# Changing a nanobody against a TusA family protein

Target, a sulfurtransferase TusA family protein from Actinomycetota: MCARSQRGDDAVPESQPAADQVLDCTGLQCPLPVIKTAQAIKTLSTGQVLELLATDPGVDPDMRAWTGRTGNDLVDIRKDGDVFHVLIRRVK

Starting nanobody (VHH): QVQLQESGGGLVQAGGSLKLSCTASGLVDSLNIMGWFRQIARKKREFVASIRVATGRTNYLDSVKGRFIISRDDAKNTLYLQMNSLKPEDTAVYYCAAKDDLFISTDASRYAYWGQGTQVTVSS

Predicted complex (target, then binder):
């Protein structure tokens, strides 16, 4: 029924992973957010979470495709105002 | 490559205001994020505020939110920190810092360029 892993994560202990690094790609247009993400993820350890901030709406389908292709875990995509917040866990 | 120079520190009574400035020179086009840190003696540098150069997006230490305002004049390559409602616990050496990557971080070790610091003393 409820599909949110972050159910109650702001009211009780966090159920969504906190980002280990935050990459600010707001204002950048496709394909730059994906390119910058691919570069940034290499600086994380396996299991760590990157939060990507972006404003280009193309980031949503691009990040779904990129994580599917690379095998990294797409934890969440949400939009706050004009800013997409994409959480990616490095798997390999 | 990049040089940062702070000014505007001084002595002020609690409740008062100060405005810090930081002028950047050199290869400033490479900078993506600029910020302010502060250091109380023998402690690690504490993040205060940052700004994304290209977009103006800001980030603040919770204890200064609403009292401090970071801003930037692009034409002068100058970063500002307007400090209002100052408290004795704000007493510190304030440092301007900058970096050329896009990671948002409150960790001083992530910043590549630093000024010399300017003393802010808030008397009760």
């Amino acid at each position: 029924m409820c599909a949110r892993s972050q159910r109650g994560d702001d009211a009780v202990p966090e159920s969504q992973p906190a980002a280990d690094q935050v990459l600010d790609c707001t204002g950048l247009q496709c394909p730059l957010p994906v390119i910058k993400t691919a570069q940034a993820i290499k600086t994380l350890s396996t299991g760590q979470v990157l939060e990507l901030l972006a404003t280009d709406p193309g980031v949503d389908p691009d990040m779904r495709a990129w994580t599917g292709r690379t095998g990294n875990d797409l934890v969440d995509i949400r939009k706050d105002g004009d800013v997409f917040h994409v959480l990616i866990r490095r798997v390999k | 490559q990049v040089q940062l120079q702070e000014s505007g520190g001084g002595l002020v009574q609690a409740g008062g205001s100060l405005k810090l400035s930081c002028t950047a020179s050199g290869l400033v086009d490479s900078l993506n994020i600029m910020g302010w840190f502060r250091q109380i003696a023998r402690k690690k540098r504490e993040f205060v505020a940052s700004i994304r150069v290209a977009t103006g997006r800001t980030n603040y230490l919770d204890s200064v939110k609403g009292r401090f305002i970071i801003s930037r004049d692009d034409a002068k390559n100058t970063l500002y920190l307007q400090m209002n409602s100052l408290k004795p616990e704000d007493t510190a050496v304030y440092y301007c810092a900058a970096k050329d990557d896009l990671f948002i971080s409150t960790d001083a070790s992530r910043y590549a360029y630093w000024g010399q610091g300017t003393q802010v003393t808030v008397s009760s």

The site centres on the target's strand from Gln21 to Asp24, the following loop with Thr26, and a helix bearing Lys36 and Ala40. The binder's CDR3 pairs with the strand through backbone hydrogen bonds, while its CDR2 residue Arg52 forms a salt bridge with target Asp24. Numbering is sequential along each chain.

All structures and binding effects here are computed, not measured, and may be mistaken. Each candidate is compared with the reference, the best design so far. Changes always refer to binder residues.

## Arg57→Trp and Ile104→Tyr

What happens with aromatic rings in both CDR2 and CDR3?

Result: The candidate comes out far behind in the prediction, with no reliable placement on the target. Arg57 only grazes the target, while Ile104 lies against target Val22 and Asp24. Crowding is plausible, but either change could be responsible.

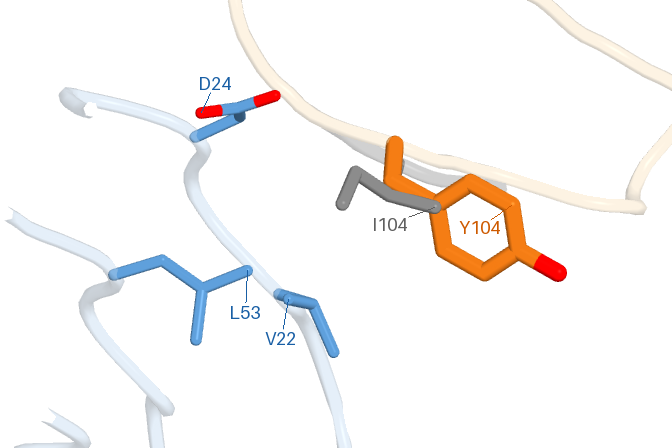
Ile104→Tyr, overlaid on the reference pose near target Val22, Asp24 and Leu53, with the old side chain gray, the new orange and target residues blue. Each close-up shows one of several predicted models, with close polar atoms joined by dashes; the text goes by what most predictions agree on, which may be fewer bonds.

## Arg57→His and Phe103→Tyr

How do histidine in CDR2 and an added hydroxyl in CDR3 fare?

Result: Predicted binding is far weaker, and the binding position is uncertain. Phe103 rests against target Gln21, Leu23 and Ala40, a largely nonpolar patch where a hydroxyl may be costly to bury. Losing Arg57's charge could also matter.

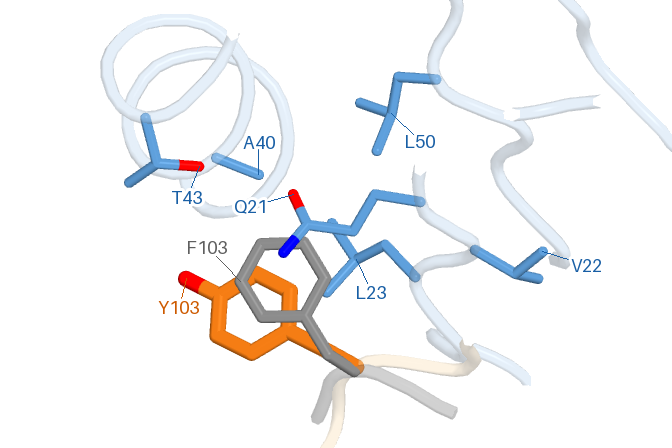
Phe103→Tyr near target Gln21, Leu23 and Ala40.

## Ile33→Phe

What does a ring do at this CDR1 position?

Result: This candidate is predicted to bind far more tightly and becomes the reference. Ile33 makes no lasting contact, whereas Phe33 reaches target Asp24. The longer, flat side chain probably fills space beside the aspartate.

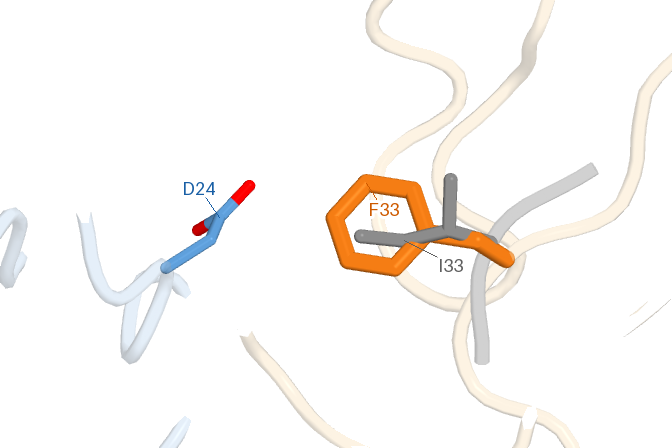
Ile33→Phe beside target Asp24.

## Leu31→Ile

Does moving a branch on this CDR1 side chain matter?

Result: The prediction is essentially level, so the reference stays. Neither residue touches the target consistently.

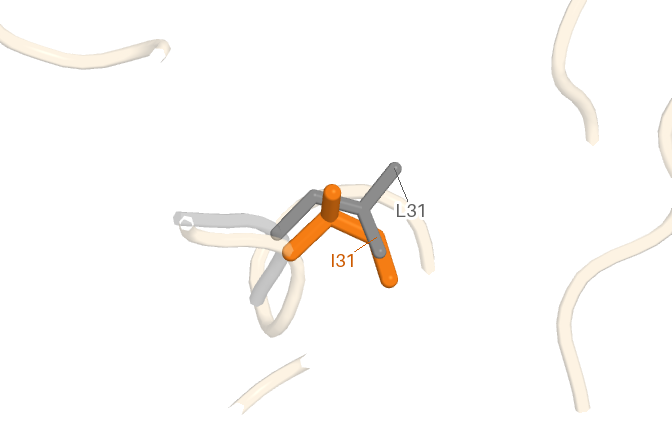
Leu31→Ile, with no target residue near enough to show.

## Arg52→Ala and Ile104→Pro

What follows from a small residue in CDR2 and proline in CDR3?

Result: The pair falls far behind in the prediction and finds no dependable pose. Alanine cannot reproduce Arg52's salt bridge to target Asp24 or its hydrogen bonds to Thr26. Proline lacks the backbone NH for pairing with target Val22. Either loss might suffice.

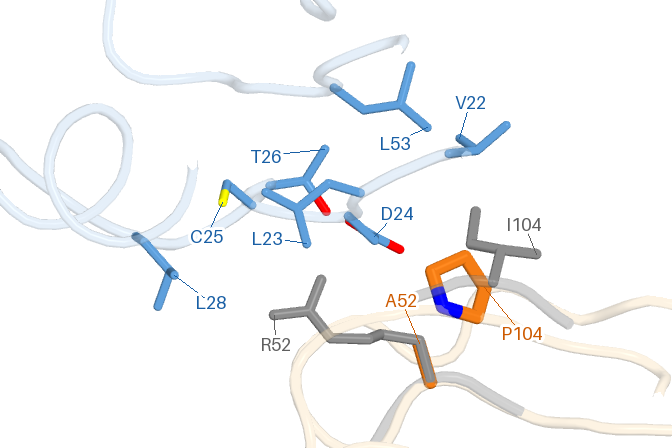
Arg52→Ala and Ile104→Pro, overlaid on the reference pose near target Val22, Asp24 and Thr26.

## Ile104→Val and Tyr111→Trp

How does CDR3 respond when one residue shrinks and another grows?

Result: The candidate comes out ahead in the prediction, and both changes carry forward. Val104 keeps the backbone bond and packing with target Val22, though it loses Asp24 here. Position 111 stays off the target.

Binder Thr55 gains a hydrogen bond to target Thr26, while Arg52 loses one there and Arg110 loses its bond to target Gln21. The interface may be settling differently, but neither change can be credited alone.

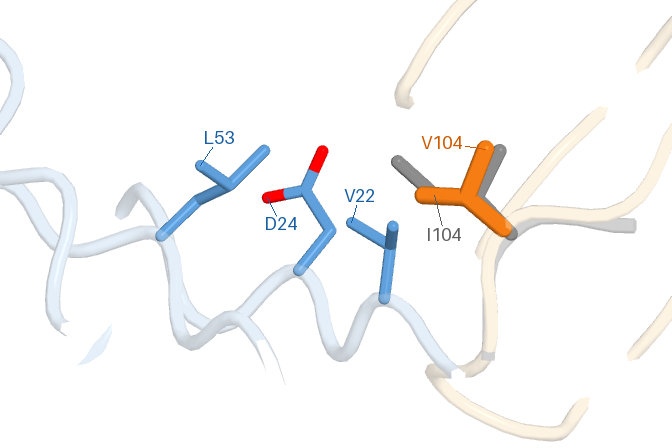
Ile104→Val near target Val22, Asp24 and Leu53.

## Arg57→Tyr

What if tyrosine replaces this CDR2 arginine?

Result: Weaker binding is predicted. In this reference, Arg57 forms a salt bridge with target Asp24 and leans on Thr26. Tyrosine keeps the Thr26 contact and adds target Val83, which apparently does not repay the lost charge.

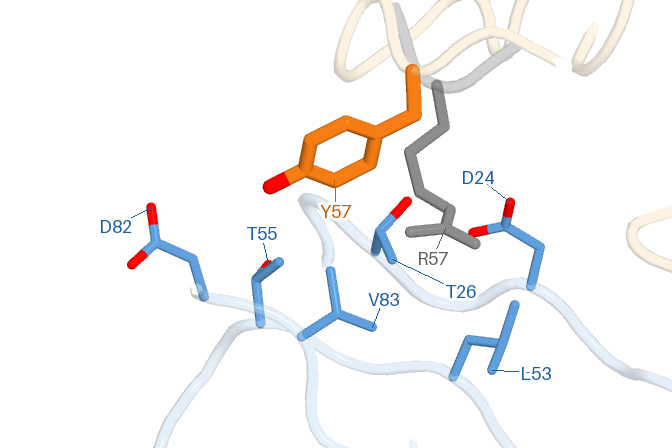
Arg57→Tyr near target Asp24, Thr26 and Val83.

## Asp29→Ser and Thr55→Ile

What comes of removing a CDR1 charge and a CDR2 hydroxyl?

Result: The prediction barely moves, and neither change is kept. Position 29 has no stable target contact either way. Ile55 still packs against target Thr26 without threonine's hydrogen bond, suggesting that bond is dispensable.

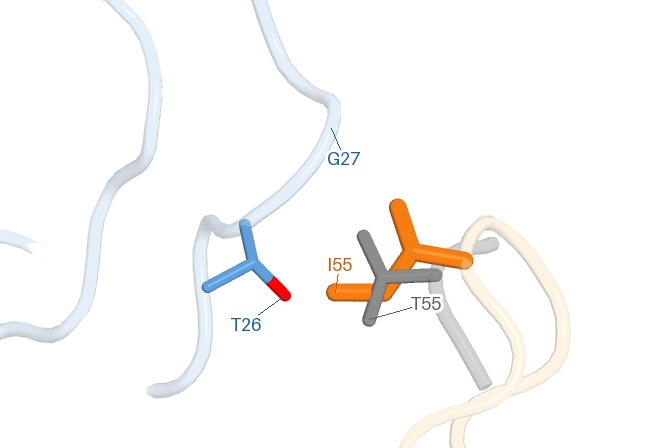
Thr55→Ile beside target Thr26 and Gly27.

## Leu102→Asp and Val104→Met

How do an acid and a flexible side chain fare along the paired strand?

Result: The candidate is predicted to bind far more weakly, without a trustworthy pose. Leu102 lies against target Leu23 and Lys36. Aspartate gives up nonpolar surface and brings negative charge near target Asp24, while methionine may fit poorly beside Val22. Their effects cannot be separated.

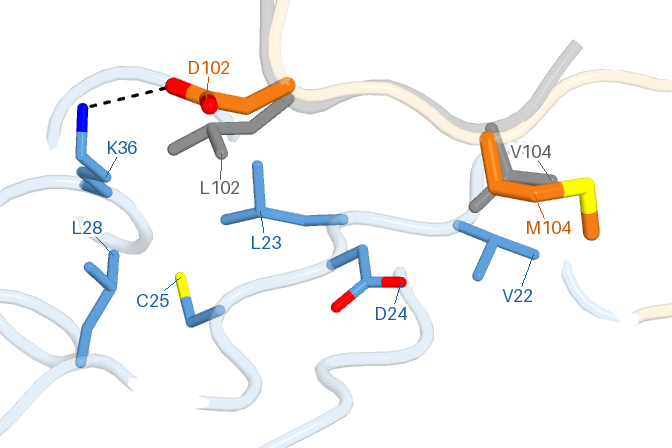
Leu102→Asp and Val104→Met near target Val22, Leu23, Asp24 and Lys36.

## Phe33→Ala and Val104→Thr

What happens with a methyl at 33 and a hydroxyl at 104?

Result: The prediction puts this pair far behind. Ala33 no longer reaches target Asp24, while Thr104 keeps its Val22 contacts and touches Asp24. Binder Arg52 and Thr55 lose hydrogen bonds to target Thr26, although Arg110 regains Gln21. Losing the ring is a likely contributor, given its earlier effect.

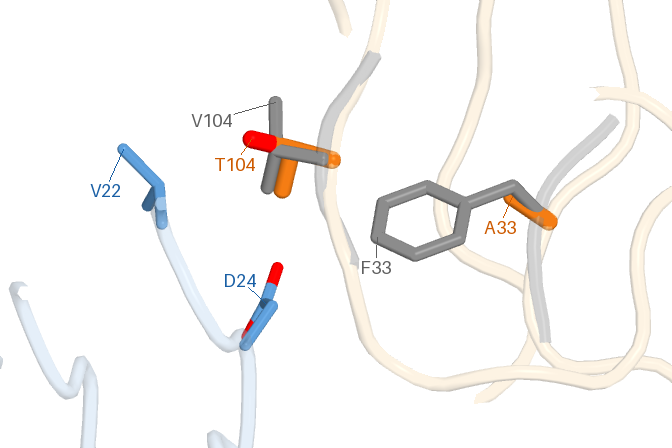
Phe33→Ala and Val104→Thr near target Val22 and Asp24.

## Ala54→His

Does a larger residue matter at this CDR2 position?

Result: Predicted binding is about the same, and the reference stands. Ala54 only brushes target Thr26, and histidine makes no lasting contact, so this position probably contributes little.

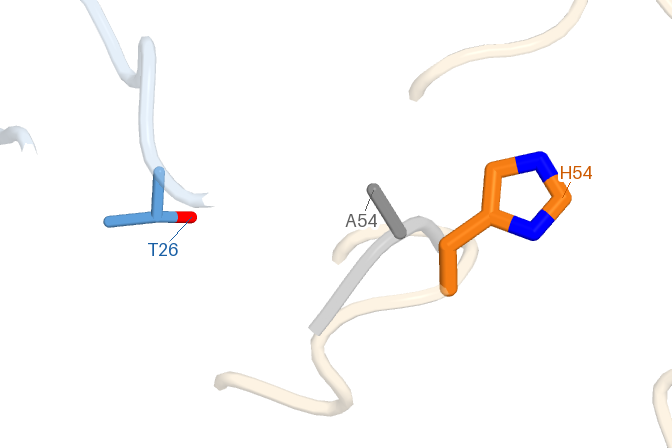
Ala54→His near target Thr26.

## Thr55→His and Val104→Trp

How do rings at these two contact positions fare?

Result: This candidate trails far behind in the prediction. Yet His55 still hydrogen-bonds to and rests on target Thr26, and Trp104 keeps both interactions with target Val22. The contacts do not explain the drop.

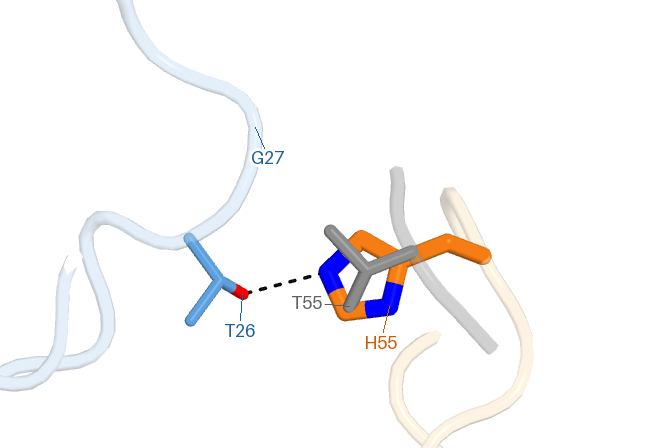
Thr55→His beside target Thr26 and Gly27.

## Leu31→Ile and Thr55→Ile

What do these two isoleucines do together?

Result: Tighter binding is predicted, making this the new reference. Ile31 stays off the target, and Ile55 packs against target Thr26 without a hydrogen bond. Binder Arg52 regains a hydrogen bond to Thr26 and Leu102 now packs against target Asp24, while Arg57 leaves Thr26.

Each change appeared earlier in a level candidate, so the gain may depend on the combination and its surroundings.

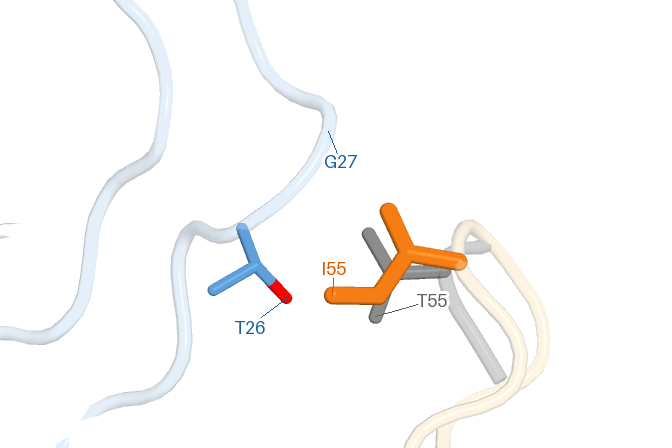
Thr55→Ile beside target Thr26 and Gly27.

## Ile55→His and Val104→Leu

What follows from histidine in CDR2 and leucine in CDR3?

Result: The candidate comes out behind in the prediction. His55 touches target Thr26 and the target's own Thr55, while Leu104 keeps Val22 but loses Asp24. Binder Arg52 loses a hydrogen bond to Thr26, and Leu102 its packing against Asp24. Either change may disturb these neighbours.

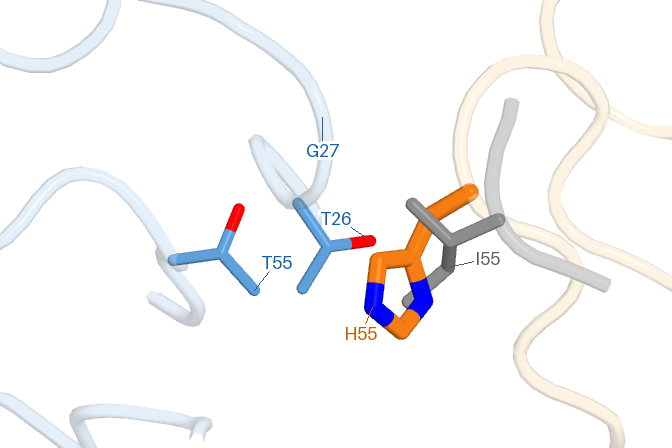
Ile55→His near target Thr26, Gly27 and Thr55.

## Arg57→Pro

What does proline do at the edge of the interface?

Result: Predicted binding is far weaker. Arg57 only skims target Asp24, Leu53 and Val83 in this reference, and proline makes no persistent contact. So little lost contact hardly explains the drop, but removing charge near Asp24 or distorting CDR2 might.

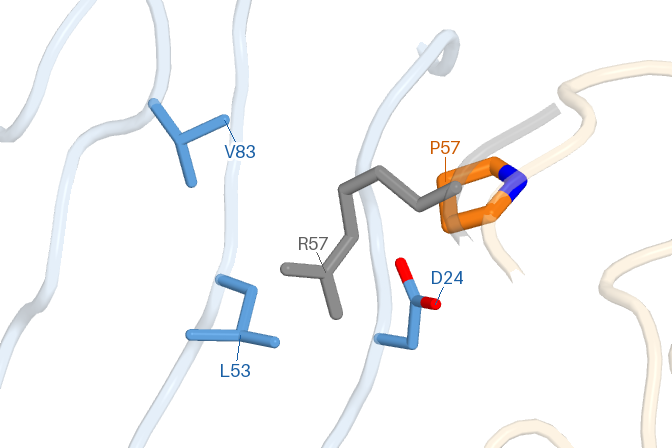
Arg57→Pro near target Asp24, Leu53 and Val83.

## Phe33→Leu and Ile55→Pro

How do two other nonpolar residues fare here?

Result: The pair lands far behind in the prediction. Leu33, like isoleucine and alanine before it, misses target Asp24. Pro55 still touches target Thr26 but may constrain the loop, so both changes could contribute.

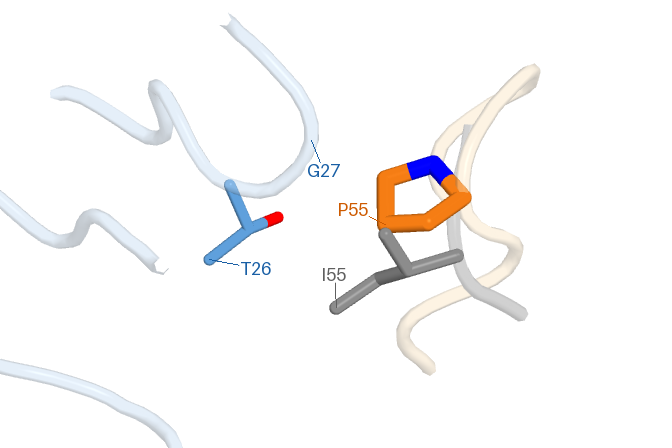
Ile55→Pro beside target Thr26 and Gly27.

## Phe33→Trp and Arg57→Pro

What happens when a larger CDR1 ring accompanies proline in CDR2?

Result: Far weaker binding is predicted. Trp33 keeps contact with target Asp24, while Pro57 only grazes Asp24 and Thr26. Binder Leu102 loses its packing against Asp24, and Arg110 gains a hydrogen bond to target Gln21. Proline alone already costs heavily, so tryptophan's effect remains unclear.

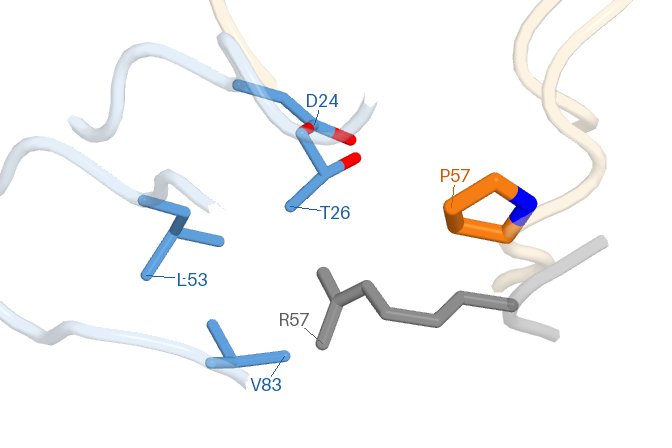
Arg57→Pro near target Asp24, Thr26, Leu53 and Val83.

## The resulting design

The best design carries Leu31→Ile, Ile33→Phe, Thr55→Ile, Ile104→Val and Tyr111→Trp. It is predicted to bind far more tightly than the start, with a confidently modelled interface.

Its sequence: QVQLQESGGGLVQAGGSLKLSCTASGLVDSINFMGWFRQIARKKREFVASIRVAIGRTNYLDSVKGRFIISRDDAKNTLYLQMNSLKPEDTAVYYCAAKDDLFVSTDASRWAYWGQGTQVTVSS

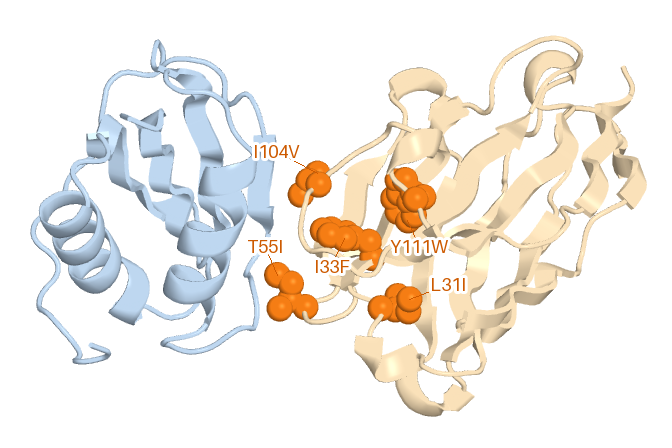
The final complex, with the target pale blue, the binder pale orange and the changed side chains as orange spheres.

## What this target wants from a binder

The predictions favor a CDR3 that pairs its backbone with target Val22 and Asp24 and covers the adjoining surface with nonpolar side chains. Binder Leu102 covers target Leu23 and Lys36, Phe103 reaches Gln21, Leu23 and Ala40, and a compact, branched Val104 sits against Val22.

Around target Asp24, they favor an aromatic ring and positive charge. Binder Phe33 gives the clearest single gain, Arg52 supplies the salt bridge and hydrogen bonds to target Thr26, and Arg57 is worth keeping despite its light contact. Ile55 suits the Thr26 surface without needing a hydrogen bond.

The predictions argue against tyrosine or proline at binder position 57. Candidates with nonaromatic replacements for Phe33, bulk or proline at 104, polar groups added at 102 or 103, or alanine at 52 also fall behind, though each carries a second change that leaves the cause less certain.